Side-chain replacements in a minibinder against a bacterial acyl-CoA thioesterase

The starting design was a helical, 93-residue minibinder modelled against a bacterial acyl-CoA thioesterase. Its first helix lay across a target helix and the neighboring strands, its second added charged contacts, and its third reached the target's C-terminal end. All structures and outcomes here were predicted by computation, and none was measured.

Target sequence: MGWVYYACYLHYFEVARSDLIRSLWKSYRSIEEEDDLRLPVIEAKCRYVSGARYEDELDIYTVLLLEGIKLHFQYEVRDATSDALIAEGSTVHCFVDSKGRPKRPPDSFKQFYQS

Starting binder sequence: GERELPSPIRQLLLQAYFLFKEYEADLSEEELREFRRRVGARNRGRLAASPEFIARARDLVRRIEAARGDPAALRALFEEAVALLDEAERAAQ

The predicted pose of the binder on its target:
């Protein structure tokens, strides 16, 4: 079957936000190793507008918004050729320590976000 | 497929795009689409990302947030966003 399975879009979101955070601040690996923090997904939403095939080239647009202690990501998935909206969604995250306890964003994150 | 990492200026201009959409600025779908395509996903084109451009983009995002509910202000800020994008594209050549 040549169609992208709907759950795959959540994986596309994960790749996009990982790239974003690594580009603007630091990798998830560094966050874990240097700060002893993780960024689990608290909430995920996806609206499927149309289908895409596995061979299709997709553009993924994403933005990060900090609201209190929560990180909100918003996503649009579009066909790279036609610019048709394929899917859109959002995820919500919170910093936690290795024991799963909620933590405030570290100062370095706030400096990146505000700078 | 493989994707290039987003740049700081591109992320800020995409943030502006999402805010213009969310605040339902008095902008046509074509204007928003053209702006988003020029900003691009995954660093498809080069944009100058000096500290000056980044600071201007960040200030722009703050002003867009403050203009929620003000269509005339949002329209003016969109024109500023396009001008900043024009300058960043030109400076990268």
């Amino acid at each position: 079957m040549g169609w992208v399975y709907y759950a795959c879009y959540l994986h596309y979101f994960e790749v996009a936000r990982s790239d974003l955070i690594r580009s603007l601040w630091k990798s998830y690996r560094s966050i874990e190793e240097e700060d002893d923090l993780r960024l689990p997904v608290i909430e995920a939403k996806c609206r499927y507008v149309s289908g895409a095939r596995y061979e299709d080239e997709l553009d993924i647009y994403t933005v990060l918004l900090l609201e209190g202690i929560k990180l909100h990501f918003q996503y649009e998935v579009r066909d790279a050729t036609s610019d048709a909206l394929i899917a859109e969604g959002s995820t919500v995250h919170c910093f936690v320590d290795s024991k799963g306890r909620p933590k405030r964003p570290p100062d370095s994150f706030k400096q990146f976000y505000q700078s | 497929g493989e994707r290039e990492l987003p740049s700081p200026i591109r992320q800020l201009l995409l943030q502006a795009y999402f805010l213009f959409k969310e605040y339902e600025a008095d902008l046509s779908e074509e204007e928003l689409r053209e702006f988003r395509r020029r900003v691009g996903a995954r660093n498809r084109g080069r944009l100058a990302a000096s500290p000056e451009f980044i600071a201007r983009a960040r200030d722009l995002v703050r002003r867009i947030e403050a203009a929620r509910g003000d269509p005339a202000a949002l329209r003016a800020l969109f024109e500023e966003a396009v001008a900043l994008l024009d300058e960043a594209e030109r400076a990268a050549q």

The first variant, Phe18→Asp in binder helix 1, scored far below the starting design. The ring had rested against target Tyr61, Val63, Gln74 and Glu76, whereas the variant could not be placed reliably. Removing a broad hydrophobic surface and putting a negative charge near Glu76 probably both hurt.

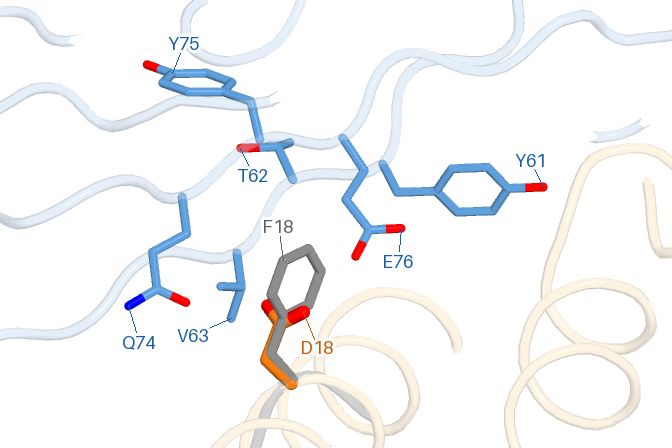
Phe18→Asp, overlaid on the earlier pose, with the old side chain gray, the new one orange and target residues including Tyr61, Val63 and Glu76 blue. The close-ups each come from a single predicted structure, whose polar contacts are dashed; the discussion ignores those that don't recur across predictions.

Pro8→Lys, early in helix 1, increased predicted affinity and became the running best. Proline had touched target Leu24; lysine instead hydrogen-bonded to the backbone of target Tyr113. Binder Leu14 also gained contact with target Val63, and binder Gln15 bonded to the backbone of target Leu64. Lysine's reach may have helped, as may relieving the helix of a rigid proline.

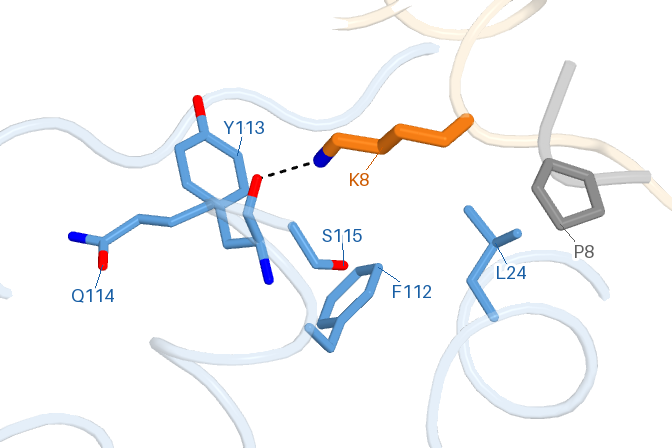
Pro8→Lys beside target Leu24 and Phe112 through Ser115.

On that background, Phe18→Leu was strongly disfavored by the calculation. Leucine kept target Val63 and Glu76 but no longer reached Tyr61, Gln74 or Tyr75, and binder Pro6 and Leu14 lost contacts too. Hydrophobicity alone was apparently insufficient without the breadth of the ring.

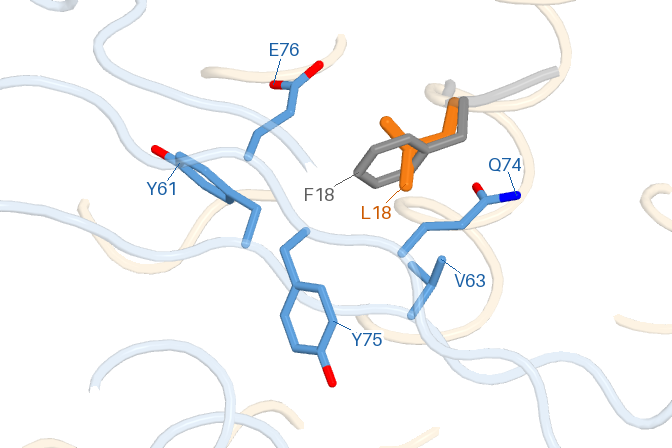
Phe18→Leu with target Tyr61, Val63, Gln74, Tyr75 and Glu76.

Arg36→Leu in helix 2 was predicted to be harmless, but brought no gain and was not kept. Arginine had hydrogen-bonded to target Tyr61 and formed salt bridges with target Glu76 and Asp83; leucine simply leaned on Tyr61. Losing those bonds may have been offset by removing a positive charge beside target Arg78.

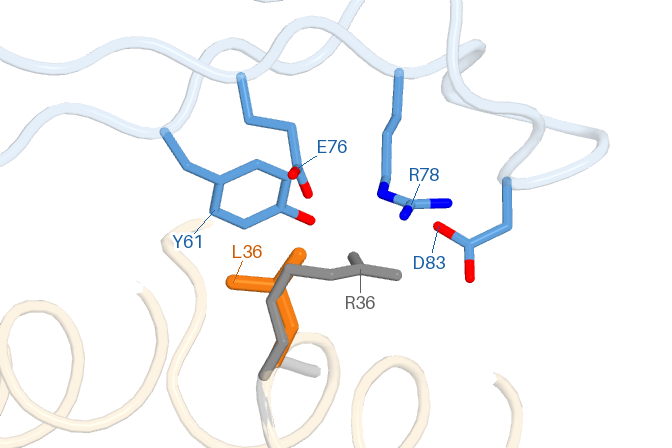
Arg36→Leu among target Tyr61, Glu76, Arg78 and Asp83.

Arg36→Phe scored far below the running best. The ring touched target Tyr61 and Arg78 without arginine's polar bonds, while binder Pro6 and Gln11 lost contacts. Since leucine had given up the same bonds harmlessly, the likelier problem was a bulky, rigid ring shifting how the binder sat.

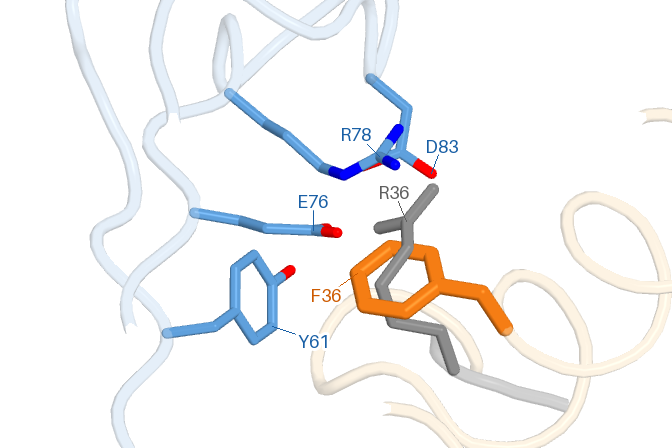
Arg36→Phe among target Tyr61, Glu76, Arg78 and Asp83.

With Gln11→Ile in helix 1, predicted affinity decreased sharply. Isoleucine stayed against target Leu20 and Leu24 but lost glutamine's contact with target Val63 and its hydrogen bond to the Leu64 backbone. Despite its greasy surroundings, this position seemed to need a polar group to pair with the strand.

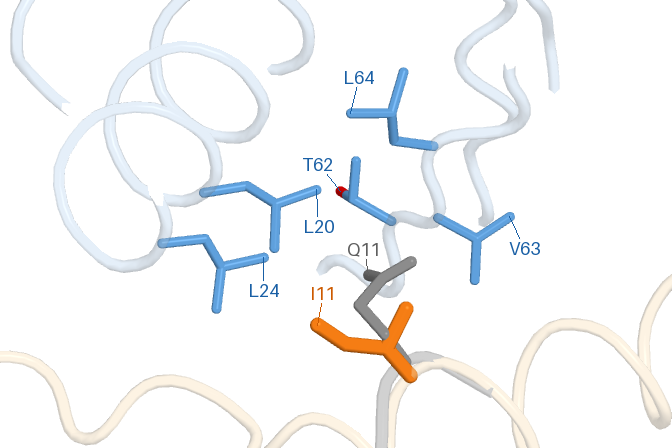
Gln11→Ile near target Leu20, Leu24, Val63 and Leu64.

Leu5→Gln, near the start of helix 1, scored about level with the running best and was not carried forward. Leucine had touched target Ser23, and glutamine found no consistent partner, suggesting that this contact contributed little.

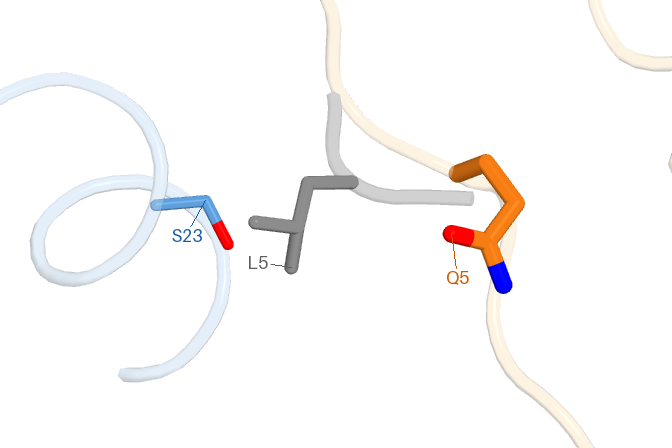
Leu5→Gln beside target Ser23.

Arg33→Leu in helix 2 was predicted to be harmful. Arginine had formed a salt bridge with target Asp83, while leucine only grazed target Arg78. A shorter, neutral side chain presumably had nothing to offer that acidic loop residue.

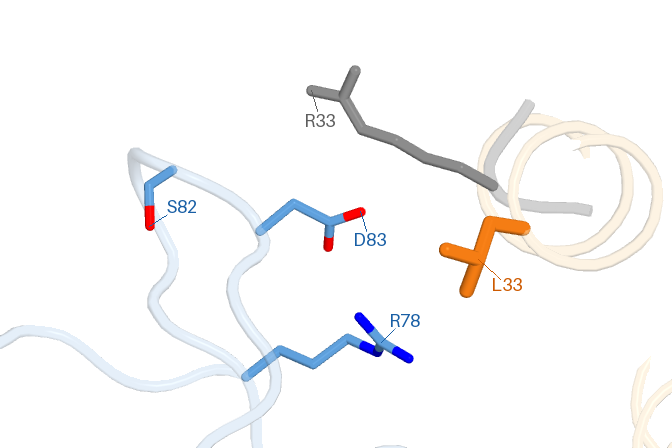
Arg33→Leu with target Arg78, Ser82 and Asp83.

The calculation favored Gln11→Asn, which joined Lys8 in the running best. Asparagine gave up target Leu20 and Val63 but kept Leu24 and the hydrogen bond to the Leu64 backbone. Nearby, binder Ser7 engaged target Ser23 and Leu24 as binder Pro6 lost contacts. The shorter amide may have let the helix settle differently while preserving the backbone bond.

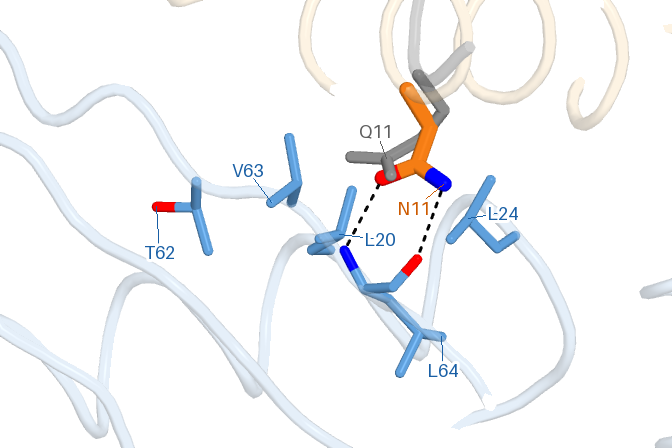
Gln11→Asn near target Leu20, Leu24, Val63 and Leu64.

Leu14→Phe in helix 1 caused a large decrease in predicted affinity. The ring kept leucine's contact with target Val63 and added Tyr61, but binder Ala41 came away from target Asp59 and Tyr61. The extra bulk may have displaced the binder loop carrying Ala41.

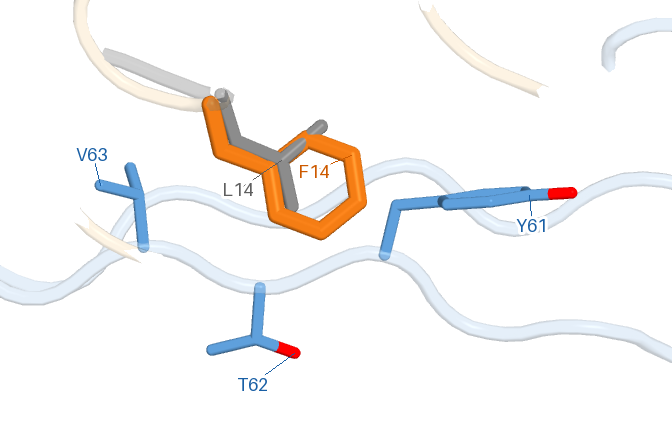
Leu14→Phe against target Tyr61, Thr62 and Val63.

Gly40→Ser, in that loop, scored below the running best. Serine made fuller contact with target Tyr61 than glycine had, but binder Ser7 lost its contacts while binder Leu5 and Pro6 engaged the target helix. The local gain did not explain the result; perhaps the loop needed glycine's backbone freedom.

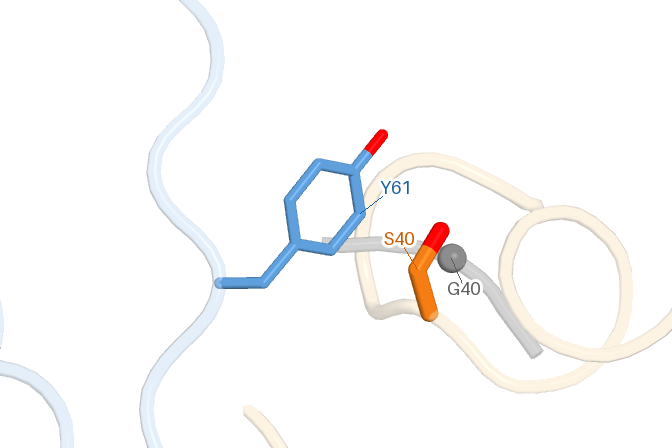
Gly40→Ser beside target Tyr61.

Ser7→Ala in helix 1 scored above the running best and was carried forward with Lys8 and Asn11. Alanine lost the hydrogen bond to target Ser23 but still nestled against Ser23 and Leu24, and binder Glu4 gained contact with that leucine. A methyl group plausibly suited this partly hydrophobic spot, and alanine also forms helices more readily than serine.

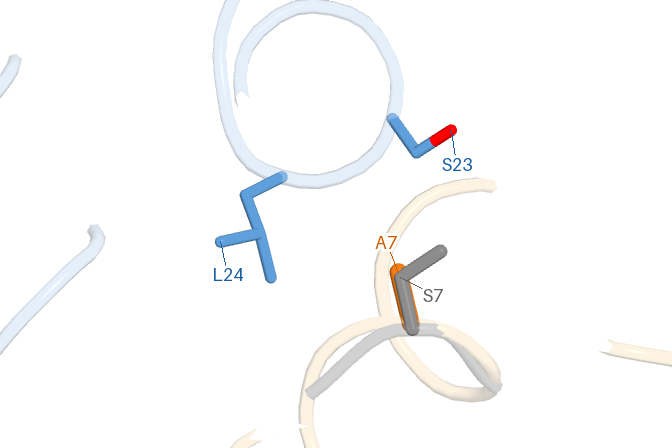
Ser7→Ala against target Ser23 and Leu24.

Predicted affinity decreased with Lys21→Leu, farther along helix 1. Lysine had formed salt bridges with target Glu76 and Glu88, whereas leucine scarcely reached Glu76. No other contacts changed, which pointed to the lost charge pairing.

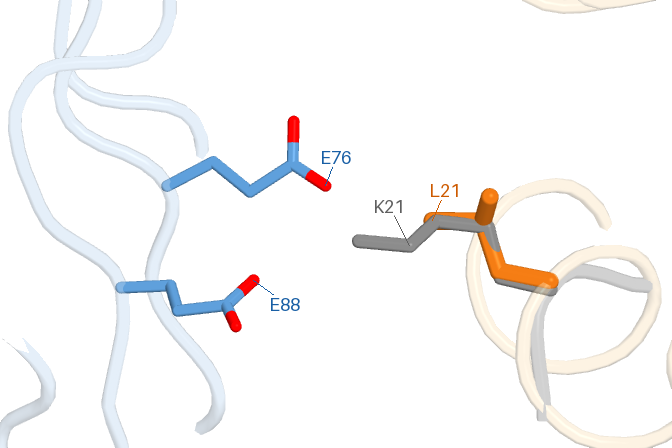
Lys21→Leu with target Glu76 and Glu88.

Ala7→Gly was disfavored by the calculation. Without the methyl group, only faint contact with target Ser23 and Leu24 remained. Alanine's advantage over serine therefore seemed to involve more than smallness, probably both filling the space and steadying the helix.

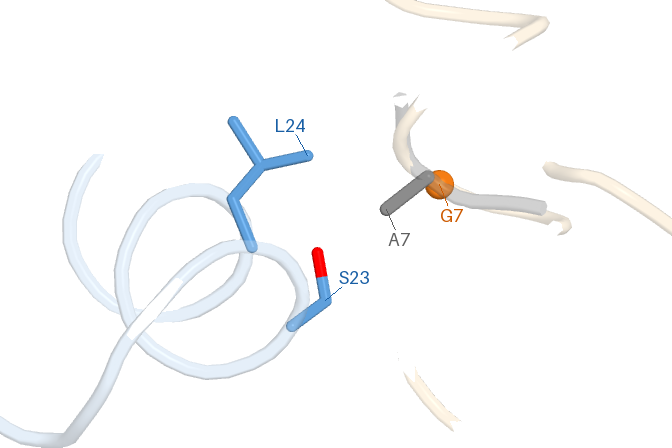
Ala7→Gly against target Ser23 and Leu24.

Tyr17→Phe in helix 1 scored below the running best. The ring still lay against target Glu76, but the hydrogen bond disappeared with the hydroxyl. Binder Arg37 also lost its salt bridge to target Asp83, so either loss could have contributed.

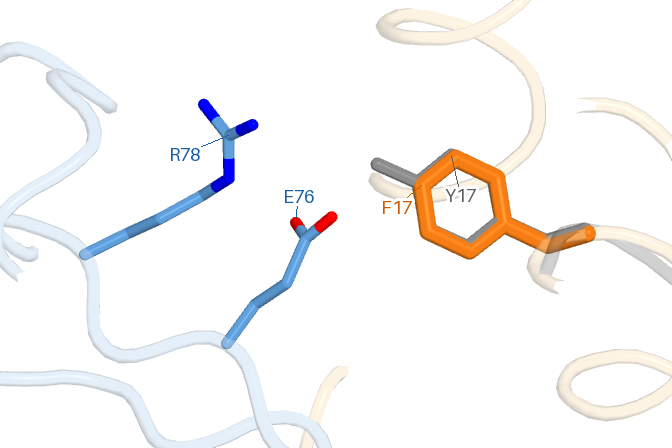
Tyr17→Phe near target Glu76 and Arg78.

Asn11→Val was predicted to be very harmful. Valine lost the hydrogen bond to the target Leu64 backbone and merely brushed target Leu20 and Leu24, while binder Glu4 and Ala7 also lost contacts. As with isoleucine, a branched hydrophobic side chain apparently could not stand in for an amide.

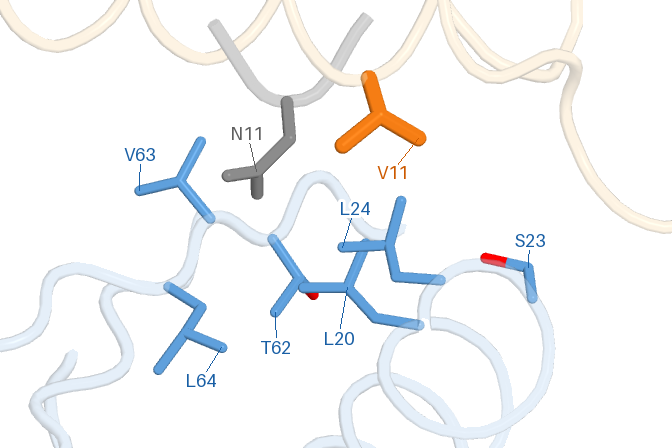
Asn11→Val near target Leu20, Leu24, Val63 and Leu64.

Arg37→Tyr in helix 2 decreased predicted affinity. Arginine's salt bridge with target Asp83 gave way to a glancing contact with target Tyr61. Binder Arg33 lost its own bridge to Asp83 as well, suggesting that the replacement unsettled the whole charged cluster.

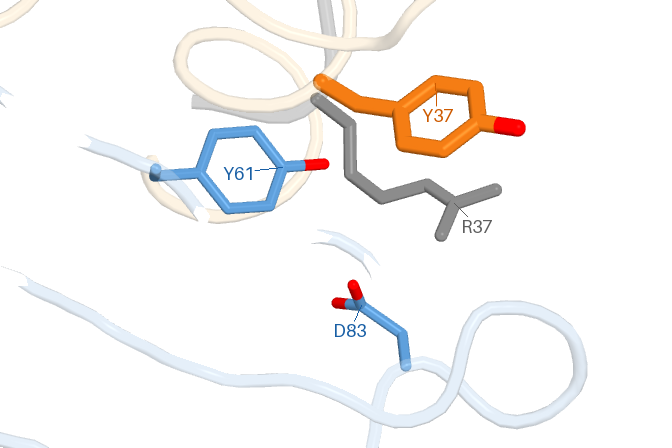
Arg37→Tyr with target Tyr61 and Asp83.

The best design overall combined Ser7→Ala, Pro8→Lys and Gln11→Asn. It scored far above the starting design, and its interface was predicted with confidence.

Final binder sequence: GERELPAKIRNLLLQAYFLFKEYEADLSEEELREFRRRVGARNRGRLAASPEFIARARDLVRRIEAARGDPAALRALFEEAVALLDEAERAAQ

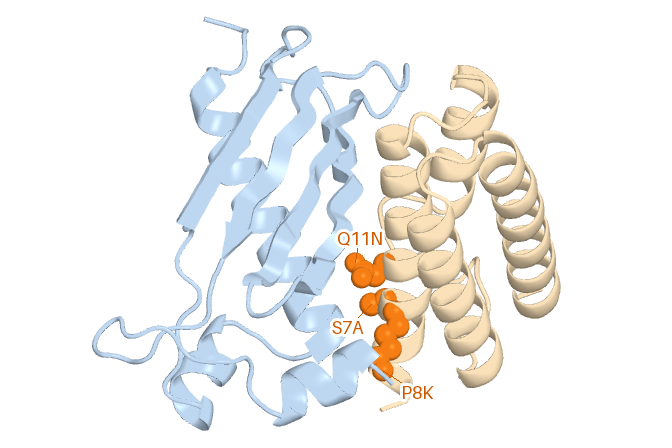
The final complex, with the target pale blue, the binder pale orange and the replaced side chains Ala7, Lys8 and Asn11 as orange spheres.

Against this target, the predictions favored a first helix with alanine at position 7 against target Ser23 and Leu24, and lysine at 8 reaching the target's C-terminal end, where it finally bonded to the Phe112 backbone and Ser115. Binder position 11 did best with an amide, preferably asparagine, bonded to the target Leu64 backbone. Over the strands, the calculation preferred leucine at 14 and a broad phenylalanine ring at 18.

Around that core, the predictions favored partners for the target's acidic residues: binder Tyr17 and Lys21 for target Glu76, the same lysine for target Glu88, and binder Arg33 and Arg37 for target Asp83. Binder position 5 tolerated glutamine, and 36 tolerated leucine. The replacements predicted to be worth avoiding were those that removed the acidic residues' partners just named, put a branched hydrophobe at 11, took the ring from 18, added a ring at 14 or 36, trimmed 7 to glycine or swapped the loop glycine at 40 for serine.